# Mutating a nanobody against a Sphingobacterium iron-sulfur protein

The site on this 2Fe-2S cluster-binding protein from Sphingobacterium posed a mixed chemical problem. An acidic helix lay beside a loop rich in nonpolar side chains, so a binder had to accommodate charge, greasy surface and exposed backbone together. All structures and changes in binding described here were computed, and none was measured.

Target sequence: MELINYKKVNIEVIDRDGSQKKNTIEINTEDNLMEVLKKSNYDMRATCGGMGLCADCHCEILSGFNNFPALTDQECETLDTLPMIFPKSRLACQIRTGIYLSNIKIRLINLL

Starting nanobody: EVQLVESGGGLVQAGGSLRLSCVASGITLSNRILAWYRQPPGNERDWVATILRRRISYADSVKGRFTVSRDNAKNTLYLQMNSLEPEDTATYYCWDEGDDIWGQGTLVTVSS

Predicted starting complex, target first:
């Protein structure tokens, strides 16, 4: 039996109804932020399986933004389909988990 | 390397119009969110508008009065401001999400 060491970090999430909660999430190289939010019982309809083809995981990074990956052509194309975008709009499925998520604050954007 | 330079600010009477320009240099990729912000005297910066490729989003306070456009050949972002009100008085900044770069700002003063 191999013991799997998980790192846990805290993130602050403002849900679509405006409620705000601190969440302890597990960090591993296999998960993206959308999957972690889904495990934390946030409504994440991952129709495209995390490929960045659907906008169900649209969020805005309010603070703590460091070392996030650059926007790809696909993420830009998907964000362009949204009725509204914000300066730090991202698709949560395009953000891998990592220590850099520690103490970020995000807002989940209304589903289409 | 990346520089943003705003221009076009000035003194204008309420009800008037101005067009601001933001000339960018050093940008080599188009996958970037660009935004206009404004900072009223003695206050924090407020979001005004965001543009990605085709999607443009506006703050409610300026919707219908302000229009963003882009001229990619001139690497320039524009903000057309119509029906100006004294509360629009602020230093206006453009911002580049990709490099988290701000311009130096251009002052708009709207007199009643």
């Amino acid at each position: 039996m191999e013991l799997i060491n998980y790192k846990k970090v805290n993130i602050e999430v403002i849900d679509r109804d405006g409620s705000q909660k601190k969440n302890t999430i597990e960090i591993n190289t296999e998960d993206n932020l959308m999957e972690v939010l889904k495990k934390s019982n946030y409504d994440m309809r991952a129709t495209c399986g995390g490929m960045g083809l659907c906008a169900d995981c649209h969020c805005e990074i309010l603070s703590g933004f460091n070392n996030f990956p650059a926007l790809t052509d696909q993420e830009c194309e998907t964000l362009d389909t949204l009725p509204m975008i914000f300066p730090k709009s991202r698709l949560a499925c395009q953000i891998r988990t990592g220590i850099y998520l520690s103490n970020i604050k995000i807002r989940l954007i209304n589903l289409l | 390397e990346v520089q943003l330079v705003e221009s076009g600010g000035g003194l204008v009477q309420a009800g008037g119009s101005l067009r601001l320009s933001c000339v960018a240099s050093g940008i080599t990729l188009s996958n970037r969110i660009l935004a206009w912000y404004r900072q009223p005297p003695g206050n924090e910066r407020d979001w005004v508008a965001t543009i990605l490729r085709r999607r443009i989003s506006y703050a409610d306070s300026v919707k219908g009065r302000f229009t963003v456009s882009r001229d990619n050949a001139k690497n320039t972002l524009y903000l057309q401001m119509n029906s100006l009100e004294p509360e629009d008085t602020a230093t206006y900044y453009c911002w580049d999400e990709g490099d988290d770069i701000w311009g130096q700002g251009t002052l708009v003063t709207v007199s009643s």

Numbering is sequential along each chain and follows no antibody scheme. At the start, the binder's CDR2 faced the target helix around Asp80, while binder residues Ile33, Ala35, Tyr37, Trp47 and Trp95 gathered around target Pro87. Every mutation was in the binder.

## Arg55 to Lys and Glu97 to Gln

Predicted binding moved upward with this pair. In CDR2, Lys55 kept the arginine's contacts, including hydrogen bonds to target Asp80 and Leu82. In CDR3, Glu97 had only grazed the target, whereas Gln97 packed against target Phe65 and hydrogen-bonded to the Pro87 backbone. An amide can donate to a carbonyl where a carboxylate cannot, which may explain the gain, though neither mutation was tested alone. This became the running best.

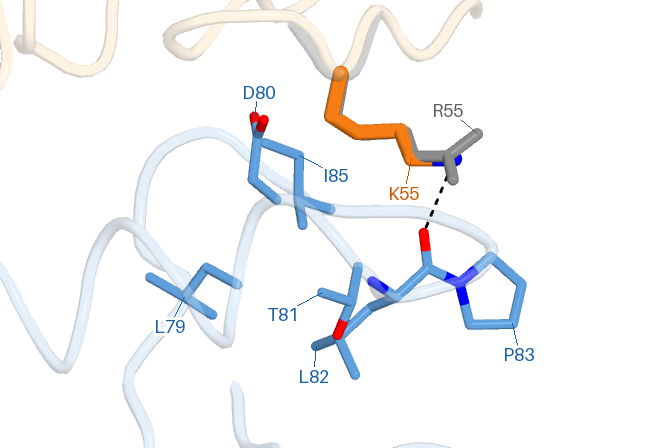
Arg55 to Lys near target Asp80, Leu82, Pro83 and Ile85, with the old side chain gray, the new one orange and target residues blue. Only one of the repeated predictions is pictured each time, with dashes for its possible hydrogen bonds; the text counts only contacts that most of the models share.

## Ser30 to Lys

The Lys30 variant was predicted to bind about as strongly as the running best. This CDR1 position went from no lasting contact to a salt bridge with target Asp73. Exposed ion pairs often barely repay the cost of shedding water, which may have applied here. Ser30 stayed.

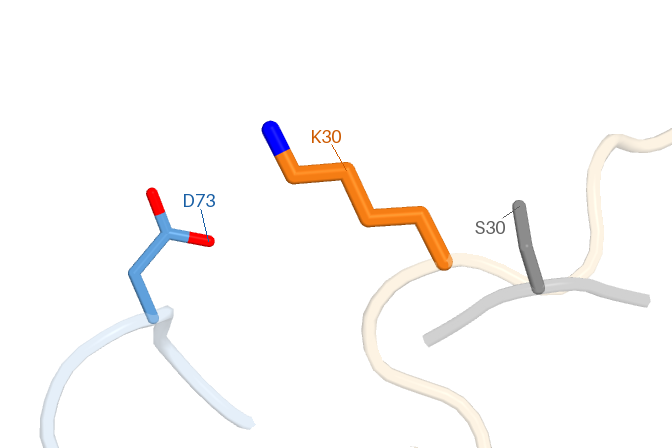
Ser30 to Lys beside target Asp73.

## Arg53 to Tyr

Relative to the running best, Tyr53 left the modelled interaction about as strong. This CDR2 position lost its salt bridge to target Asp73 but kept Cys76, adding packing on Glu77 and Asp80 and a backbone hydrogen bond to Asp80. Broader contact apparently offset the lost charge. Arg53 was retained.

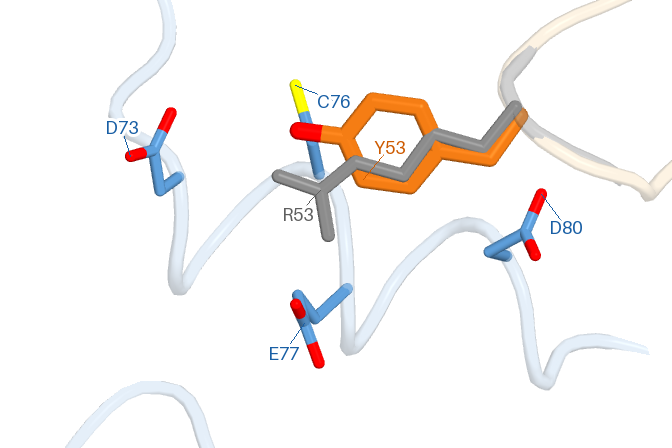
Arg53 to Tyr near target Asp73, Cys76, Glu77 and Asp80.

## Leu52 to Phe

This change seemed to hurt predicted binding badly. Leu52 in CDR2 had nestled among target Cys76, Leu79, Asp80 and Ile85, and the variant could not be placed reliably on the target. A rigid ring was plausibly too bulky for that space, and it was dropped.

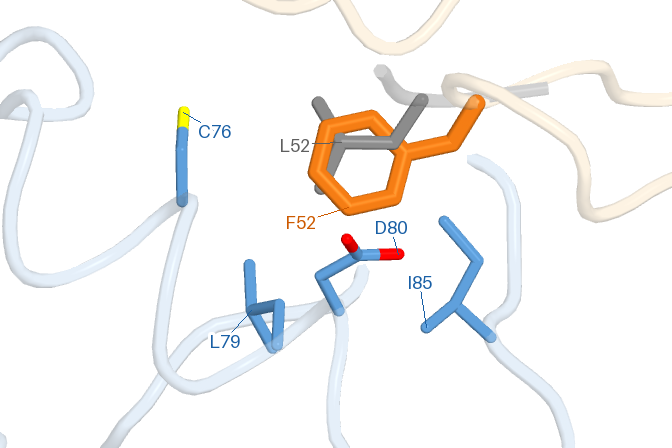
Leu52 to Phe with target Cys76, Leu79, Asp80 and Ile85.

## Ile33 to Thr, Ala35 to Gly and Leu52 to Tyr

Predicted binding worsened sharply, and the variant was discarded. No trustworthy complex emerged. The CDR1 mutations removed nonpolar bulk that had covered target Leu71 and Pro87, while position 52 again received a ring. Either could have contributed.

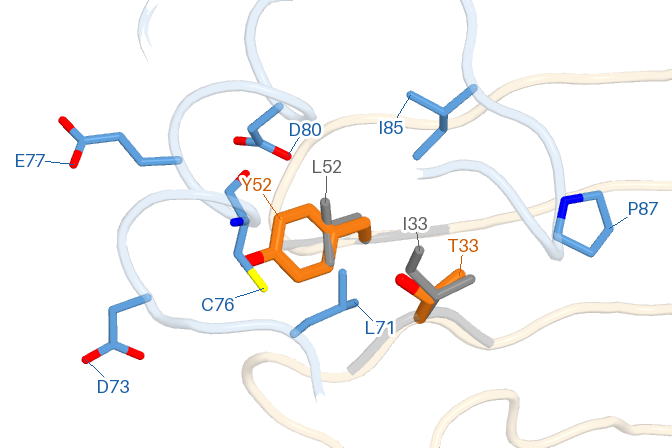
Leu52 to Tyr and Ile33 to Thr, overlaid on the earlier design's pose, near target Leu71, Cys76, Asp80, Ile85 and Pro87.

## Leu52 to Val and Ser57 to Gln

The pair gave a binder predicted to be roughly equivalent to the running best. Val52 lost target Asp80 but still reached Cys76, Leu79 and Ile85. Gln57, also in CDR2, preserved the serine's packing and its hydrogen bond to the target Ile85 backbone. A smaller branched residue and a neutral amide seemed tolerable together, but neither was kept.

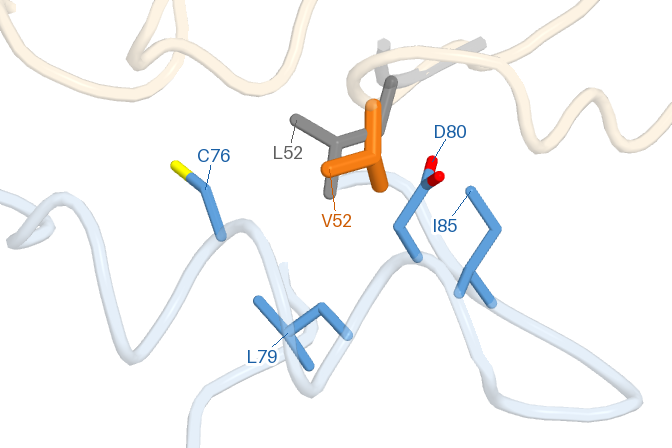
Leu52 to Val among target Cys76, Leu79, Asp80 and Ile85.

## Asn31 to Thr and Leu52 to Met

The predicted direction for binding was downward. In CDR1, Thr31 lost the asparagine's faint touch on target Cys76, while Met52 met the same residues as leucine. These contacts explained little, and both mutations were set aside.

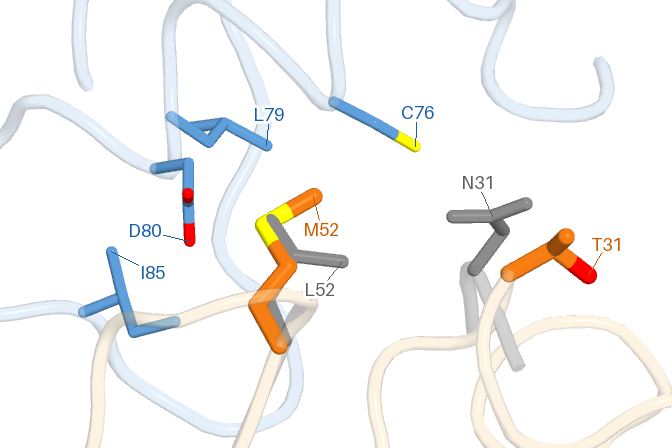
Leu52 to Met and Asn31 to Thr, with target Cys76, Leu79, Asp80 and Ile85.

## Arg54 to Lys, Gly98 to Glu and Asp99 to Glu

This variant was predicted to bind more strongly than the running best. Lys54 in CDR2 kept the packing and backbone hydrogen bond to target Asp80 but lost the salt bridge, which binder Arg53 took over, leaving Asp73. In CDR3, Glu98 made new contact with target Ala70, and Glu99 stayed unengaged. Binder residues Ile33 and Gln97 also reached target Ser89. The credit could not be divided, and all three mutations entered the running best.

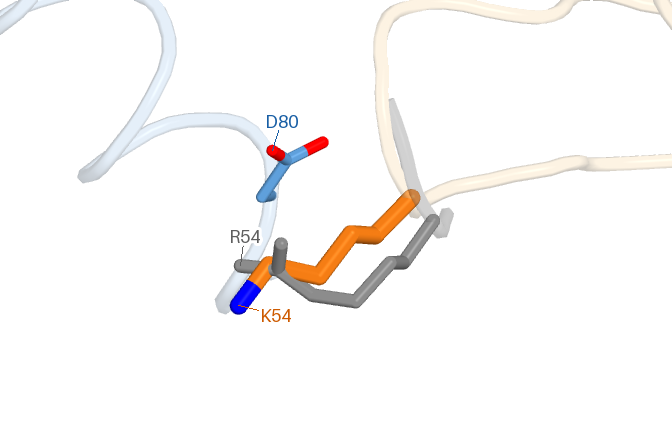
Arg54 to Lys beside target Asp80.

## Ile33 to Thr, Ser57 to Asp and Glu98 to Ile

Relative to the running best, these mutations made the computed interaction much weaker. Thr33 held target Pro87 but lost Leu71 and Ser89. Asp57 lost the hydrogen bond to the target Ile85 backbone and only brushed the loop. Ile98 added contact with target Leu71, but this apparently could not compensate for the looser grip on the loop. None was kept.

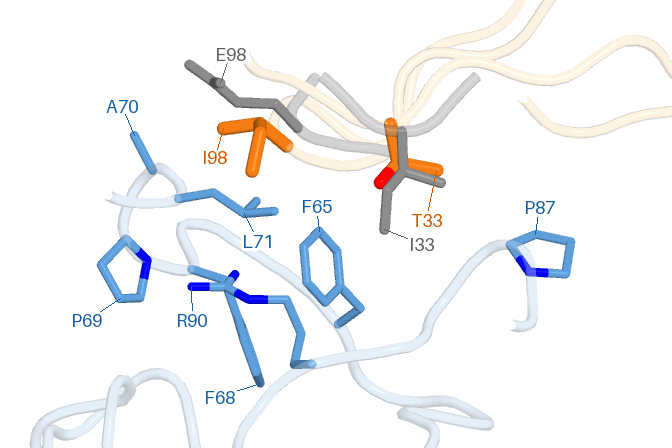
Ile33 to Thr and Glu98 to Ile near target Ala70, Leu71 and Pro87.

## Arg32 to Ile

The change seemed to hurt modelled binding and was dropped. Arg32 in CDR1 had only skimmed target Leu71, and isoleucine made no lasting contact. Binder Ile33 and Gln97 both lost target Ser89, so the effect may have been indirect, through loop shape or the removal of positive charge near an acidic surface.

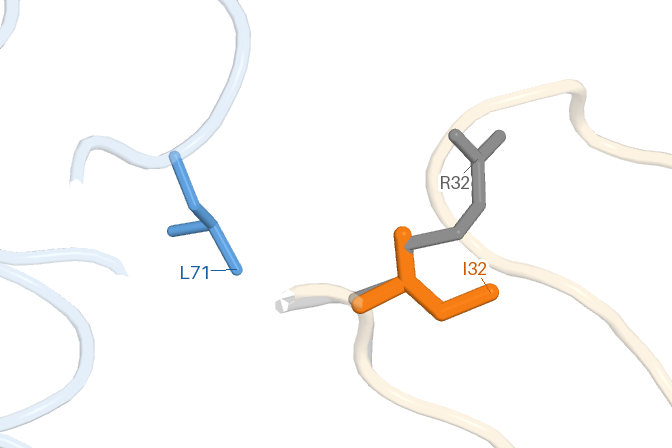
Arg32 to Ile near target Leu71.

## Arg32 to Lys, Arg53 to Tyr and Ser57 to Asp

Predicted binding fell steeply, so the running best stood. Lys32 made no lasting contact, and Tyr53 traded the salt bridge to target Asp80 for packing and a backbone hydrogen bond. Asp57 kept its hydrogen bond to target Ile85 this time but lost packing there. Tyr53 alone had been neutral in an earlier design, casting suspicion on the other mutations. A carboxylate at 57 may be costly against a nonpolar loop, but it was never isolated.

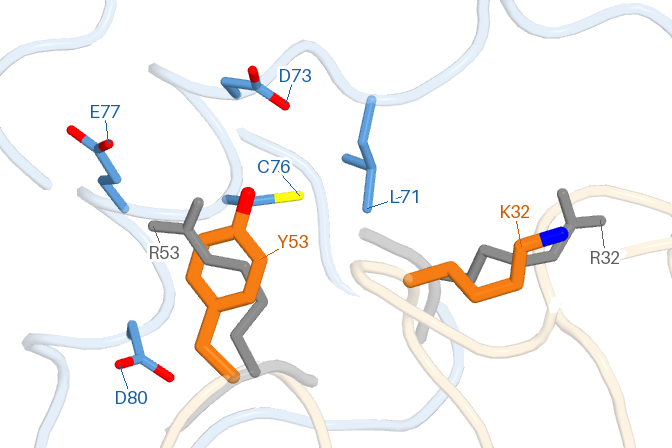
Arg53 to Tyr and Arg32 to Lys near target Leu71, Cys76, Glu77 and Asp80.

## Leu52 to Met

Methionine alone gave a far poorer predicted binder than the running best and was rejected. It touched more of the target, adding Asp80 and Ile85 to Cys76 and Leu79. However, binder Asn31 lost its hydrogen bond to target Asp73, and binder Arg53 swung from Asp80 to Asp73. The longer, more flexible side chain may have unsettled its neighbours.

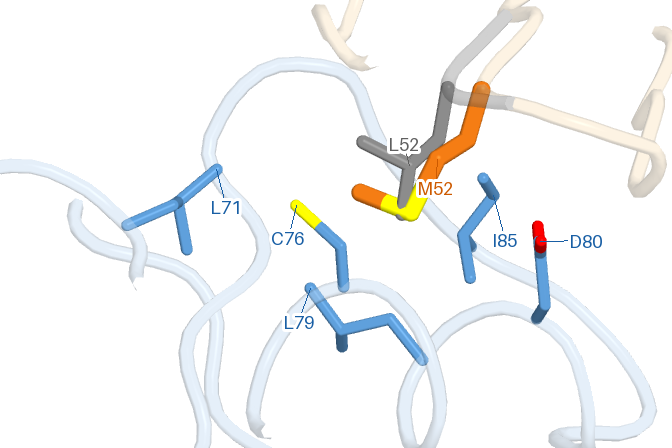
Leu52 to Met among target Cys76, Leu79, Asp80 and Ile85.

## Ile33 to Asn, Ala35 to Ser and Arg53 to Asn

Expected binding went down. Asn33 gained hydrogen bonds to the backbone of target Phe86 and Pro87 but lost Leu71 and Ser89, and Ser35 scarcely reached Pro87. Asn53 replaced its helix packing and salt bridge with a backbone hydrogen bond to target Asp80. The new polar bonds apparently did not repay these losses, and the variant was dropped.

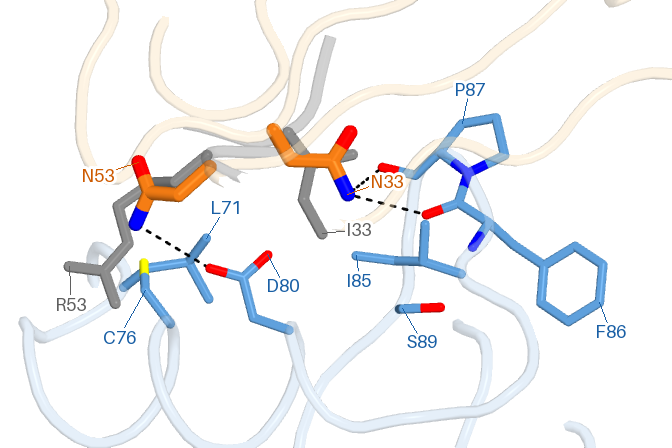
Ile33 to Asn and Arg53 to Asn near target Leu71, Asp80, Phe86 and Pro87.

## Leu52 to Phe, Arg53 to Gly and Lys54 to Tyr

This variant was predicted to bind far less strongly and was not kept. Its placement was too uncertain to assign contacts. It combined the ring that had been damaging alone with the removal of positive charges facing the target's acidic helix.

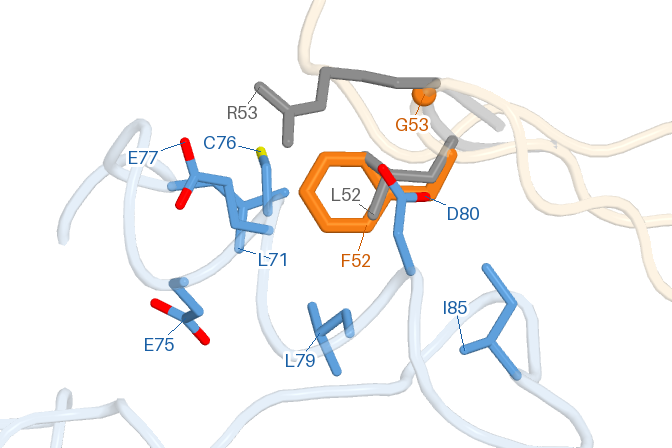
Leu52 to Phe and Arg53 to Gly, overlaid on the earlier design's pose, near target Cys76, Glu77, Leu79 and Asp80.

## Gln97 to Arg

Relative to the running best, Arg97 weakened the predicted interaction. It kept the hydrogen bonds to the target Pro87 and Ser89 backbone and added packing on Leu71 and Lys88. But it lay close to target Arg90, and binder Ile33 lost Leu71 and Pro87. Repulsion and crowding were both plausible causes. Gln97 stayed.

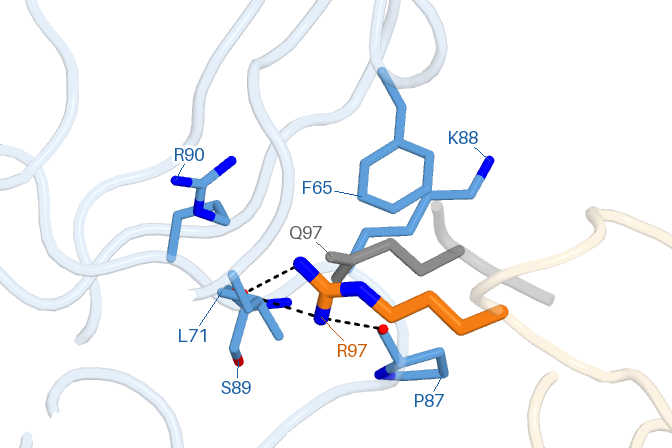
Gln97 to Arg near target Phe65, Pro87, Lys88, Ser89 and Arg90.

## Asp100 to Glu

This CDR3 change seemed to help predicted binding. Aspartate had hardly reached target Gly64 and Phe65, whereas glutamate packed on both and hydrogen-bonded to the Phe65 backbone. The extra methylene presumably supplied the reach, outweighing lost contacts from binder Trp95 to target Phe65 and binder Glu98 to target Ala70. It was carried forward.

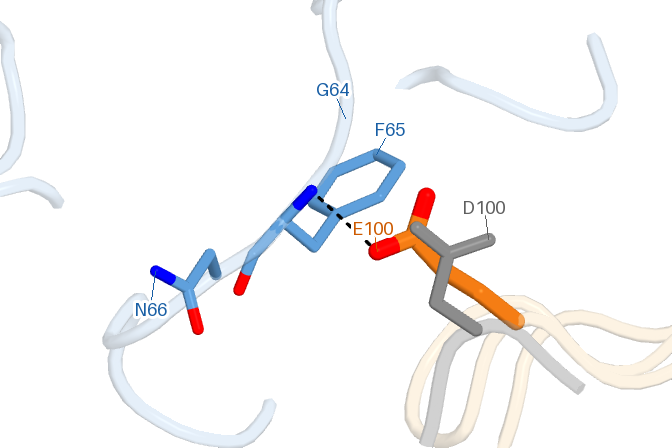
Asp100 to Glu beside target Gly64, Phe65 and Asn66.

## The resulting design and the target's preferences

The best design carried Lys54, Lys55, Gln97, Glu98, Glu99 and Glu100. It had a confidently modelled interface and was predicted to bind far better than the starting nanobody.

Final sequence: EVQLVESGGGLVQAGGSLRLSCVASGITLSNRILAWYRQPPGNERDWVATILRKKISYADSVKGRFTVSRDNAKNTLYLQMNSLEPEDTATYYCWDQEEEIWGQGTLVTVSS

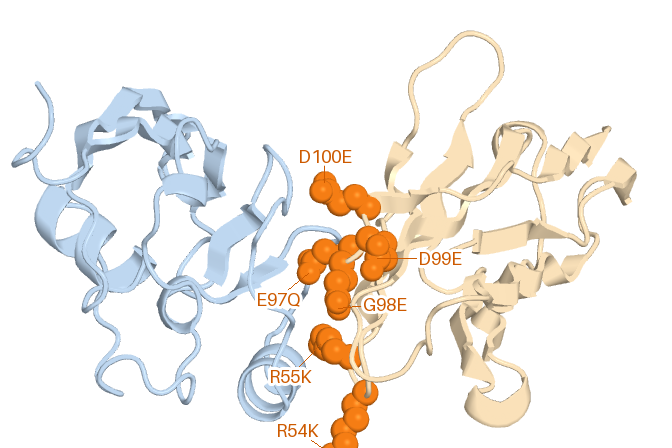
The final complex, with the target pale blue, the binder pale orange and side chains differing from the start as orange spheres.

The predictions favored a nonpolar cradle for target Pro87, formed by binder Ile33, Ala35, Tyr37, Trp47, Thr50 and Trp95. Against the helix, they favored a compact branched side chain at binder position 52, flanked by basic residues at 53 to 55 around target Asp80, although Tyr53 was tolerated. Target backbone was best met by a neutral polar residue at binder position 57, glutamine at 97 and the longer acid at 100.

They disfavored rings or methionine at binder position 52, isoleucine at 32 and arginine at 97. Polar replacements for Ile33 and aspartate at 57 also fared poorly, though only ever in combination with other mutations. An added salt bridge or broader contact did not by itself ensure better predicted binding.